# Interface mutations in a minibinder against a Lysinibacillus group-specific protein

## Sequences and binding site

Target, the group-specific protein from Lysinibacillus: MYSNTANMLKQTNNLINALKKLKQNLSFVKLYINSDRILAIYFLSNAYSDFNLFKTIYLSVTPGDQTIDKFLQEYEKFFVEVNKYLEVFNDDSVAEDRLHKEVLFAINELERYLLNLLDVYR

Starting minibinder, 69 residues: SRSLFYFFAFLLKLLFLEAKKGSNKESSIKVTKFIFERLGGDFVDRIIDYFKKKGEDDAYNFLKDVKNL

The site was a largely helical surface of the target, formed by residues from Asp36 to Ser49 and from Phe79 to Glu87. Binder helix 1 laid phenylalanines and leucines across both stretches, while binder helix 2 ran along target Ile38, Tyr42, Ser45 and Asn46. All structures and outcomes described here were computed, and none was measured.

Each variant was made from, and compared with, the parent sequence, meaning the best design up to that point.

## The target's Asn83 edge and the face of binder helix 2

The mutation F10N was predicted to improve binding. In helix 1, binder Phe10 had rested against target Asn83, Leu86 and Glu87. Asparagine gave up the Leu86 contact, kept the others and formed hydrogen bonds to the side chain and backbone of target Asn83, which also gained a hydrogen bond to the backbone of binder Phe7. An amide probably suited this partly polar edge better than a phenyl ring, and F10N was carried forward.

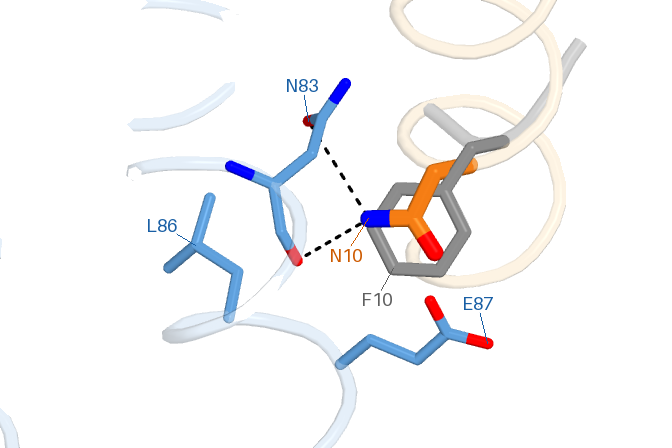
F10N beside target Asn83, Leu86 and Glu87, with the old side chain in gray, the new one in orange and target residues in blue. Here and below, any dashes link polar atoms that lie close in one sampled model; the text follows the consensus of the predictions, so the two can differ.

R38Q left predicted binding essentially unchanged. Binder Arg38, in helix 2, had lain against target Asn46 and hydrogen-bonded to it, whereas the shorter glutamine only grazed target Ser49. The arginine's contact therefore seemed to bring little net benefit. The parent sequence stayed as it was.

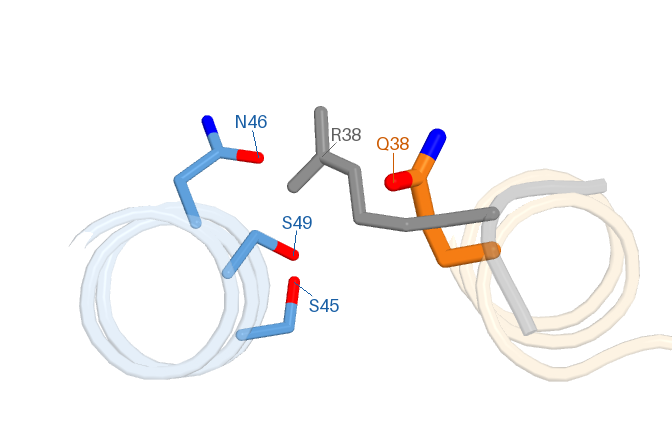
R38Q near target Ser45, Asn46 and Ser49.

Together, F7Y and R38T were predicted to impair binding. Binder Phe7 had sat among target Leu44, Tyr48, Phe79 and Asn83, but tyrosine retained only Tyr48 and Phe79. The hydrogen bonds from the binder's position 7 backbone and Asn10 to the target Asn83 side chain were lost, and binder Thr38 fell short of target Asn46. The added hydroxyl may have displaced the ring, although neither mutation was tested alone. Both were discarded.

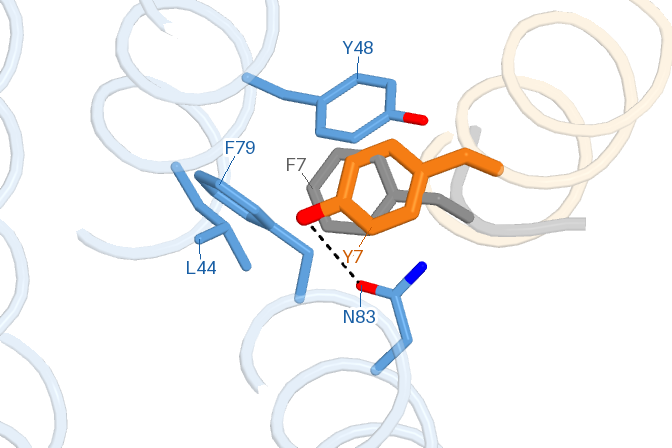
F7Y among target Leu44, Tyr48, Phe79 and Asn83.

With V31P, predicted binding was severely impaired. Binder Val31 had contacted target Ile38 and Tyr42 from within helix 2, and the variant could not be placed reliably on the target. Proline lacks the backbone amide hydrogen that a helix uses, so it probably distorted the helix as well as removing the valine's packing. Valine was retained.

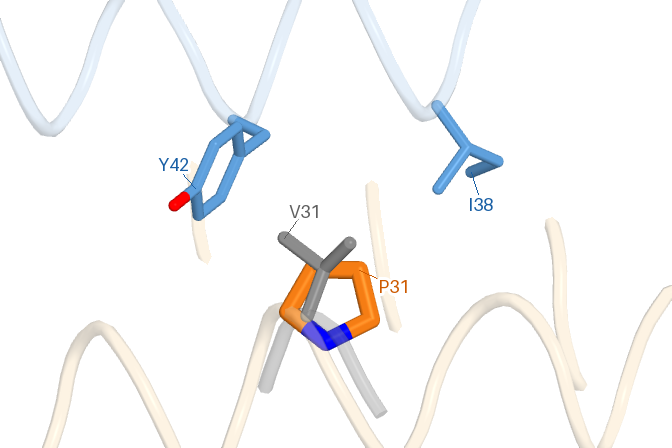
V31P opposite target Ile38 and Tyr42.

The variant carrying F7Q and N10R was predicted to bind about as well as the parent sequence. Binder Gln7 still met target Tyr48 and Phe79 but lost Leu44 and Asn83, and binder Arg10 exchanged the hydrogen bonds to target Asn83 for a salt bridge with target Glu87. Binder Leu11 and Leu14 gained contacts with target Tyr48 and Glu87, respectively, while binder Lys21 approached the similarly charged target Arg37. Gains and losses may have cancelled, and the pair was not adopted.

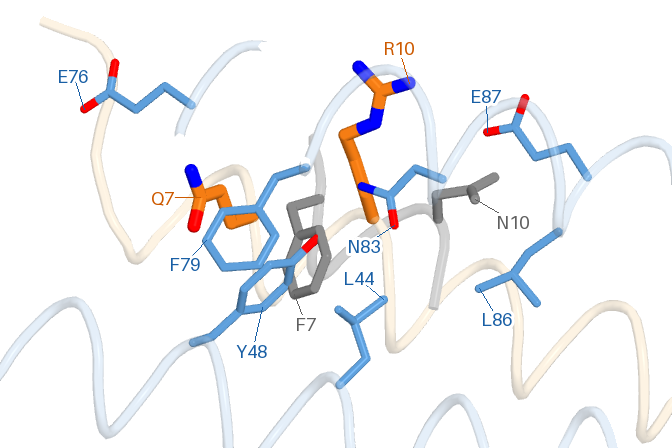
F7Q and N10R with target Leu44, Tyr48, Phe79, Asn83 and Glu87.

Combining N10T with S28W was predicted to impair binding greatly. Binder Thr10 stayed against target Asn83 and Glu87 without the asparagine's hydrogen bonds. In helix 2, binder Ser28 had scarcely reached target Ile38; tryptophan pressed against it, while binder Asn24 lost its own contact there and binder Lys21 neared target Arg37. Either lost hydrogen bonding or crowding around the isoleucine could have been responsible, and neither mutation was kept.

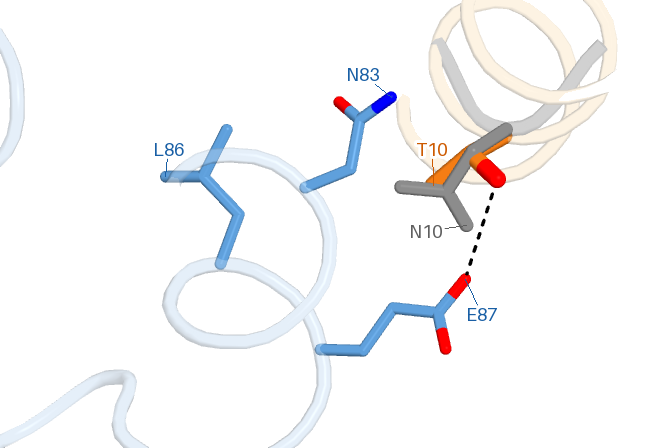
N10T beside target Asn83, Leu86 and Glu87.

## The surface around target Tyr42 and Ser45

L15W with I35Q was predicted to impair binding. Like the leucine before it, binder Trp15 in helix 1 touched target Ile38 and Ile41, and it added contact with target Tyr42 and a hydrogen bond to the Ile38 backbone. In helix 2, binder Gln35 replaced packing against target Ser45 with a hydrogen bond, and binder Phe7 also reached that serine. However, binder Ser27 lost target Ile38, binder Val31 lost target Tyr42, and binder Asn10 lost a hydrogen bond to target Asn83. The large indole may have made its contacts at its neighbours' expense. The variant was set aside.

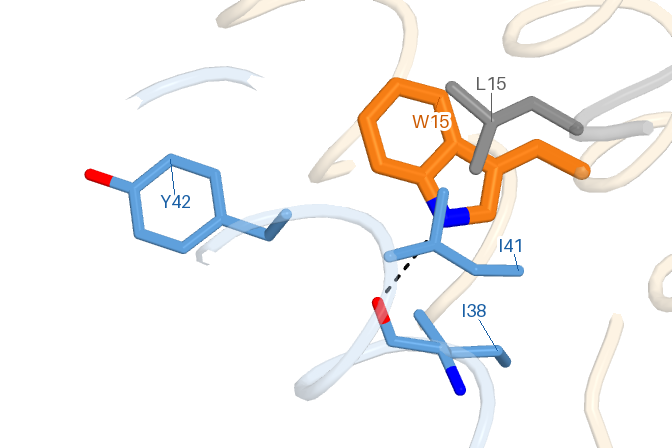
L15W against target Ile38, Ile41 and Tyr42.

Predicted binding was also impaired by the combination of F8S, N10Q and F34E. Binder Phe8 had covered target Ser45 and Tyr48, whereas serine made no lasting contact. Binder Gln10 touched target Asn83 without hydrogen-bonding to it, and the binder Phe7 backbone lost its bond there. Binder Glu34 stayed on target Tyr42, putting a charge where a ring had been. New contacts from binder Ser3 to target Tyr48 and from binder Leu14 to target Glu87 apparently did not compensate. No single cause could be isolated, and the parent sequence stood.

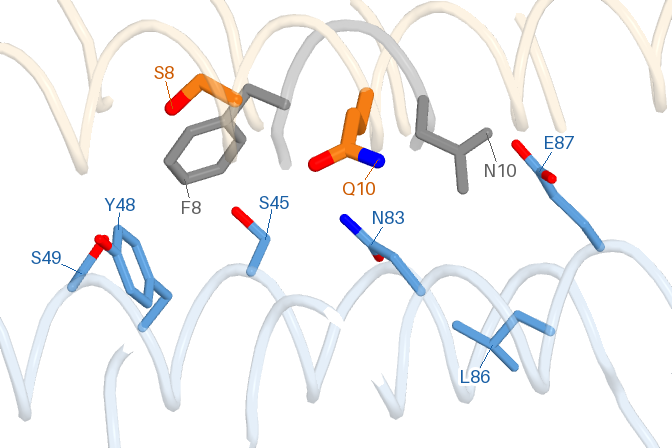
N10Q and F8S with target Ser45, Tyr48, Asn83 and Glu87.

On its own, I35S was predicted to impair binding severely. Binder Ile35 had leaned on target Ser45, but the smaller serine had no persistent partner, and binder Lys21 again drew close to target Arg37. Although it faced a polar residue, the isoleucine probably supplied needed nonpolar bulk and may also have supported the binder's fold. It was retained.

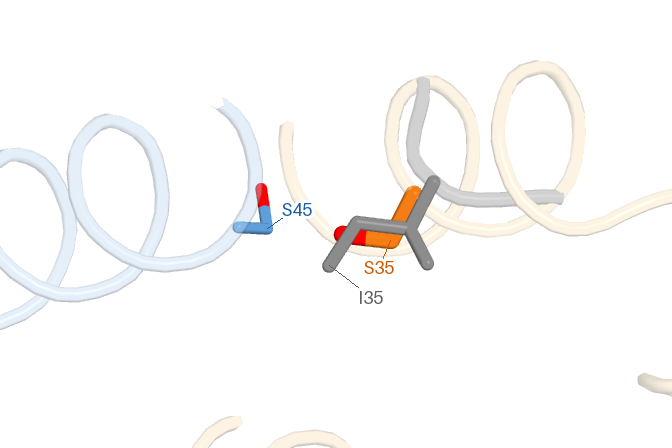
I35S opposite target Ser45.

F34Y and R38K, both in helix 2, were together predicted to improve binding. Binder Tyr34 preserved the ring contact with target Tyr42 and extended to target Asn46, forming a hydrogen bond. Binder Lys38 hydrogen-bonded to Asn46 as arginine had, and added a bond to target Ser49 and packing against target Ser45. This polar network seemed to outweigh any repulsion from binder Lys21 approaching target Arg37. The contributions were not separated, and both mutations entered the parent sequence.

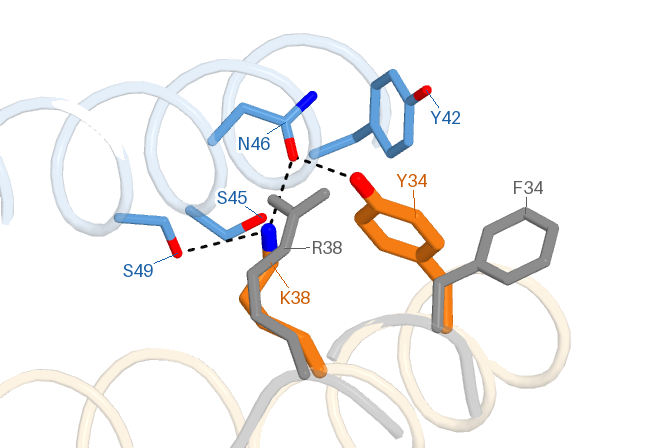
R38K and F34Y with target Tyr42, Ser45, Asn46 and Ser49.

A variant with F7H, F8Y and S28M was predicted to impair binding greatly. Binder His7 kept target Tyr48 and Phe79 and hydrogen-bonded to target Glu76, but lost Leu44 and the backbone bond to Asn83. Binder Tyr8 added hydrogen bonds to target Ser49 and the Ser45 backbone, and binder Leu11 reached target Leu44. Binder Met28 settled on target Ile38 as binder Leu15 left it, and binder Lys38 left target Ser45. The extra hydrogen bonds apparently could not offset the altered packing, and all three mutations were dropped.

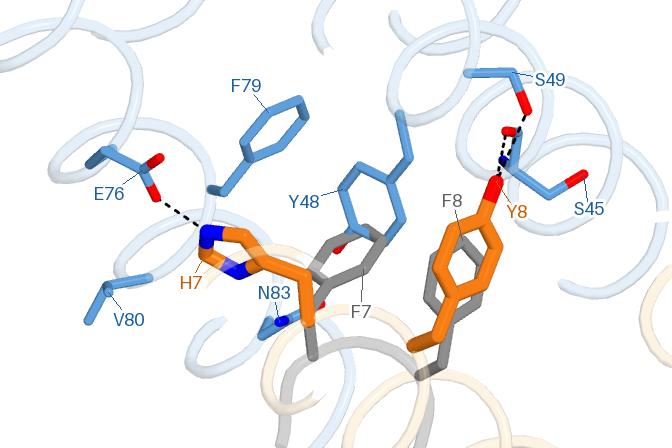
F7H and F8Y with target Ser45, Tyr48, Ser49, Glu76 and Phe79.

## Binder helix 1 over target Ile41 and Leu86

Introducing L4K, L14N and S27K was predicted to improve binding. Binder Lys4 lay on target Tyr48 as leucine had, and binder Asn14 kept target Leu86 while releasing Glu87. In helix 2, binder Lys27 maintained contact with target Ile38 and added a salt bridge to Asp36, in a target loop. Target Arg37 lost its salt bridge with binder Glu18 but was also relieved of the nearby charge of binder Lys21. Better charge pairing was a plausible explanation, though no mutation could be credited alone. All three were carried forward.

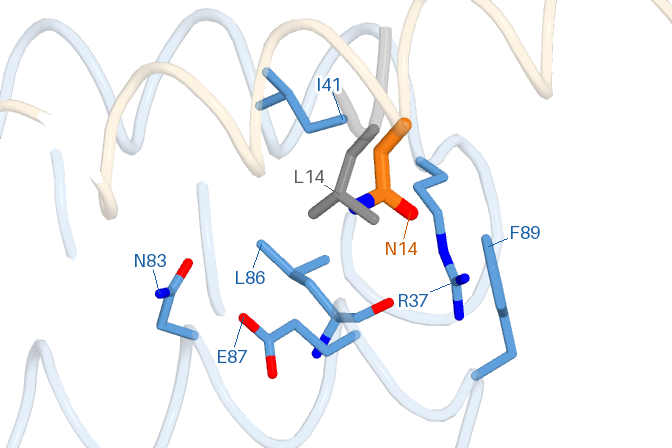
L14N near target Arg37, Ile41, Leu86 and Glu87.

The pair L11R and N14H was predicted to impair binding severely. Binder Leu11 had occupied the middle of the interface against target Ile41 and Ser45, with binder Asn14 beside target Leu86. No dependable arrangement of the complex emerged, so the new contacts were unknown. Burying arginine's charge was a likely cost, and the variant was rejected.

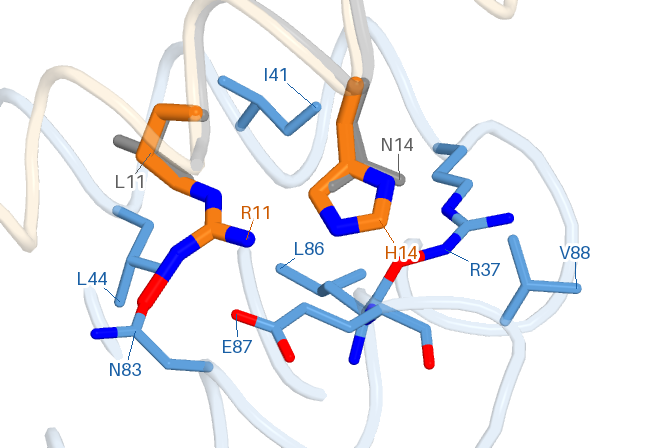
L11R and N14H with target Arg37, Ile41, Leu44 and Leu86.

For L11K with L15V, the prediction was again greatly impaired binding. The two binder leucines had together covered target Ile38, Ile41 and Ser45, and without them the binder's placement was uncertain. Lysine presumably brought charge into a mostly nonpolar patch, while valine offered less reach and a weaker preference for helices. Neither was adopted.

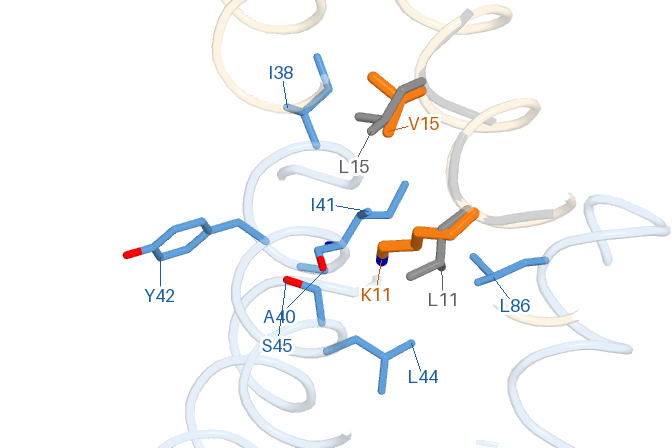
L11K and L15V laid onto the earlier design's pose, with target Ile38, Ile41, Leu44 and Ser45.

L11H combined with L15A was likewise predicted to impair binding sharply. The leucine contacts centred on target Ile41 gave way to a complex that could not be modelled with confidence. Because histidine is mostly neutral, polarity, shape or the space left by alanine may have sufficed without a buried charge. Binder Leu11 had not been mutated alone, so its importance remained an inference. Both leucines stayed.

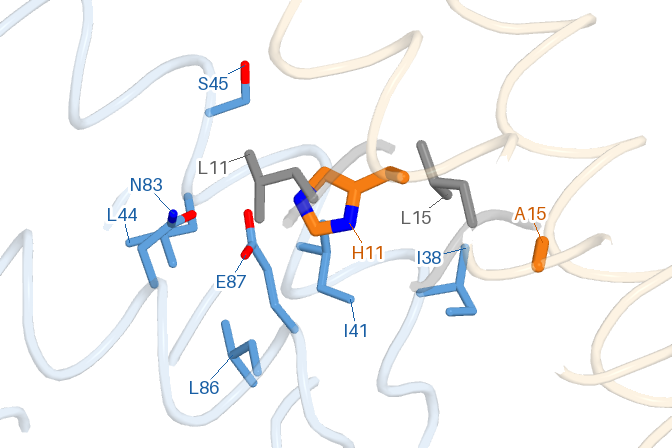
L11H and L15A with target Ile38, Ile41, Leu44 and Ser45.

## The rims near target Ile38 and Tyr48

N10M, K27Y and I35S were jointly predicted to impair binding greatly. Binder Met10 touched target Asn83, as asparagine did in the parent sequence, and the binder Phe7 backbone regained its bond there. Binder Tyr27 replaced the salt bridge to target Asp36 with a hydrogen bond and packing. Binder Ser35 lost target Ser45, while binder Leu15 and Tyr34 parted from target Ile38 and Asn46, respectively. Given its earlier effect alone, I35S could have accounted for much of the loss. None was kept.

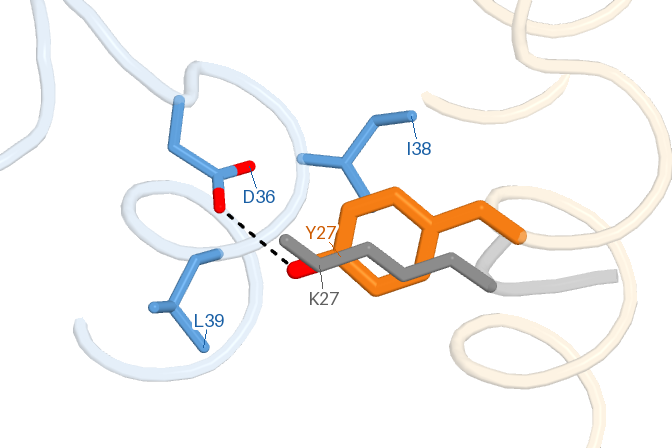
K27Y beside target Asp36, Ile38 and Leu39.

K4F with N24D made no appreciable difference to predicted binding. Binder Phe4 contacted target Tyr48, as lysine and leucine had, suggesting a tolerant position. In the binder's loop, Asp24 only brushed target Ile38, where asparagine had packed. The salt bridge from binder Glu18 to target Arg37 returned, as did the binder Phe7 backbone bond to target Asn83, without evident net benefit. The parent sequence was unchanged.

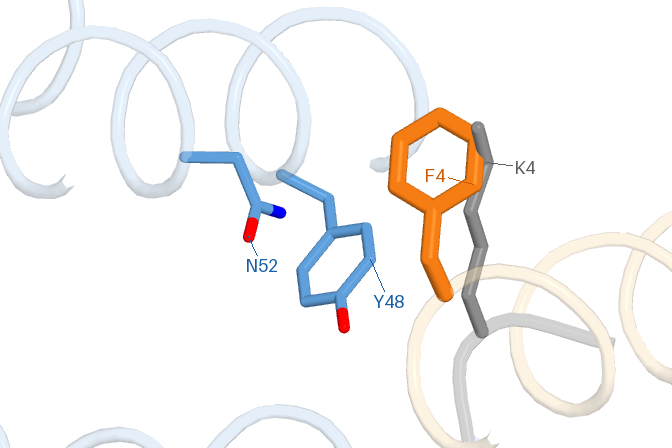
K4F near target Tyr48 and Asn52.

The single mutation S28M was predicted to impair binding severely. Methionine packed against target Ile38, which binder Ser28 had hardly touched, but binder Leu15 and Asn24 both lost their contacts with that residue. A large side chain here probably displaced better-placed neighbours, consistent with the earlier variants containing S28W or S28M. Serine was retained.

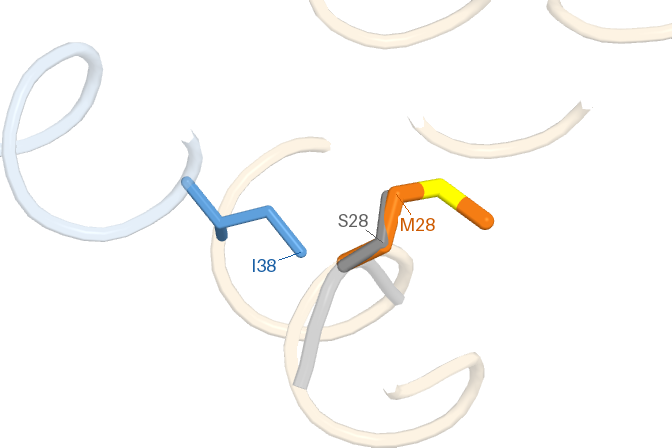
S28M beside target Ile38.

## The interface as a whole

The best design carried L4K, F10N, L14N, S27K, F34Y and R38K. It was predicted to bind far better than the starting minibinder, and its interface was modelled with confidence.

Final sequence: SRSKFYFFANLLKNLFLEAKKGSNKEKSIKVTKYIFEKLGGDFVDRIIDYFKKKGEDDAYNFLKDVKNL

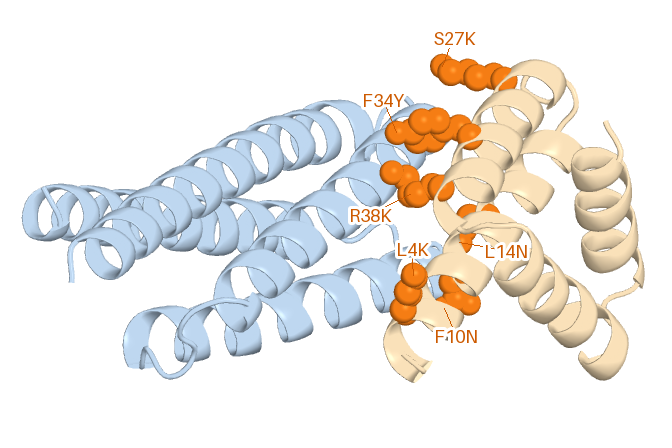
The final complex, with the target in pale blue, the binder in pale orange and side chains that differ from the start as orange spheres.

The predictions favored a nonpolar centre, with binder Phe7 and Phe8 around target Tyr48, binder Leu11 and Leu15 over target Ile41, binder Val31 on target Ile38 and Tyr42, and binder Ile35 on target Ser45. Single mutations supported the roles of binder Val31 and Ile35. Evidence for the others came from combinations, and glutamine was tolerated at binder position 7 when paired with Arg10.

Around that centre, the predictions favored polar side chains matched to nearby target groups. Binder Asn10 suited target Asn83, although its initial hydrogen bonds did not persist in the final model. Binder Tyr34 and Lys38 were favored as a pair near target Asn46 and Ser49, and binder Lys27, facing target Asp36, was favored together with binder Lys4 and Asn14.

The binder changes to avoid, by these predictions, were proline at position 31, serine at 35, bulk at 28 and, less directly, polar or charged residues at 11 and changes of size at 15. Added hydrogen bonds did not improve predicted binding in variants that also lost packing around target Ile38.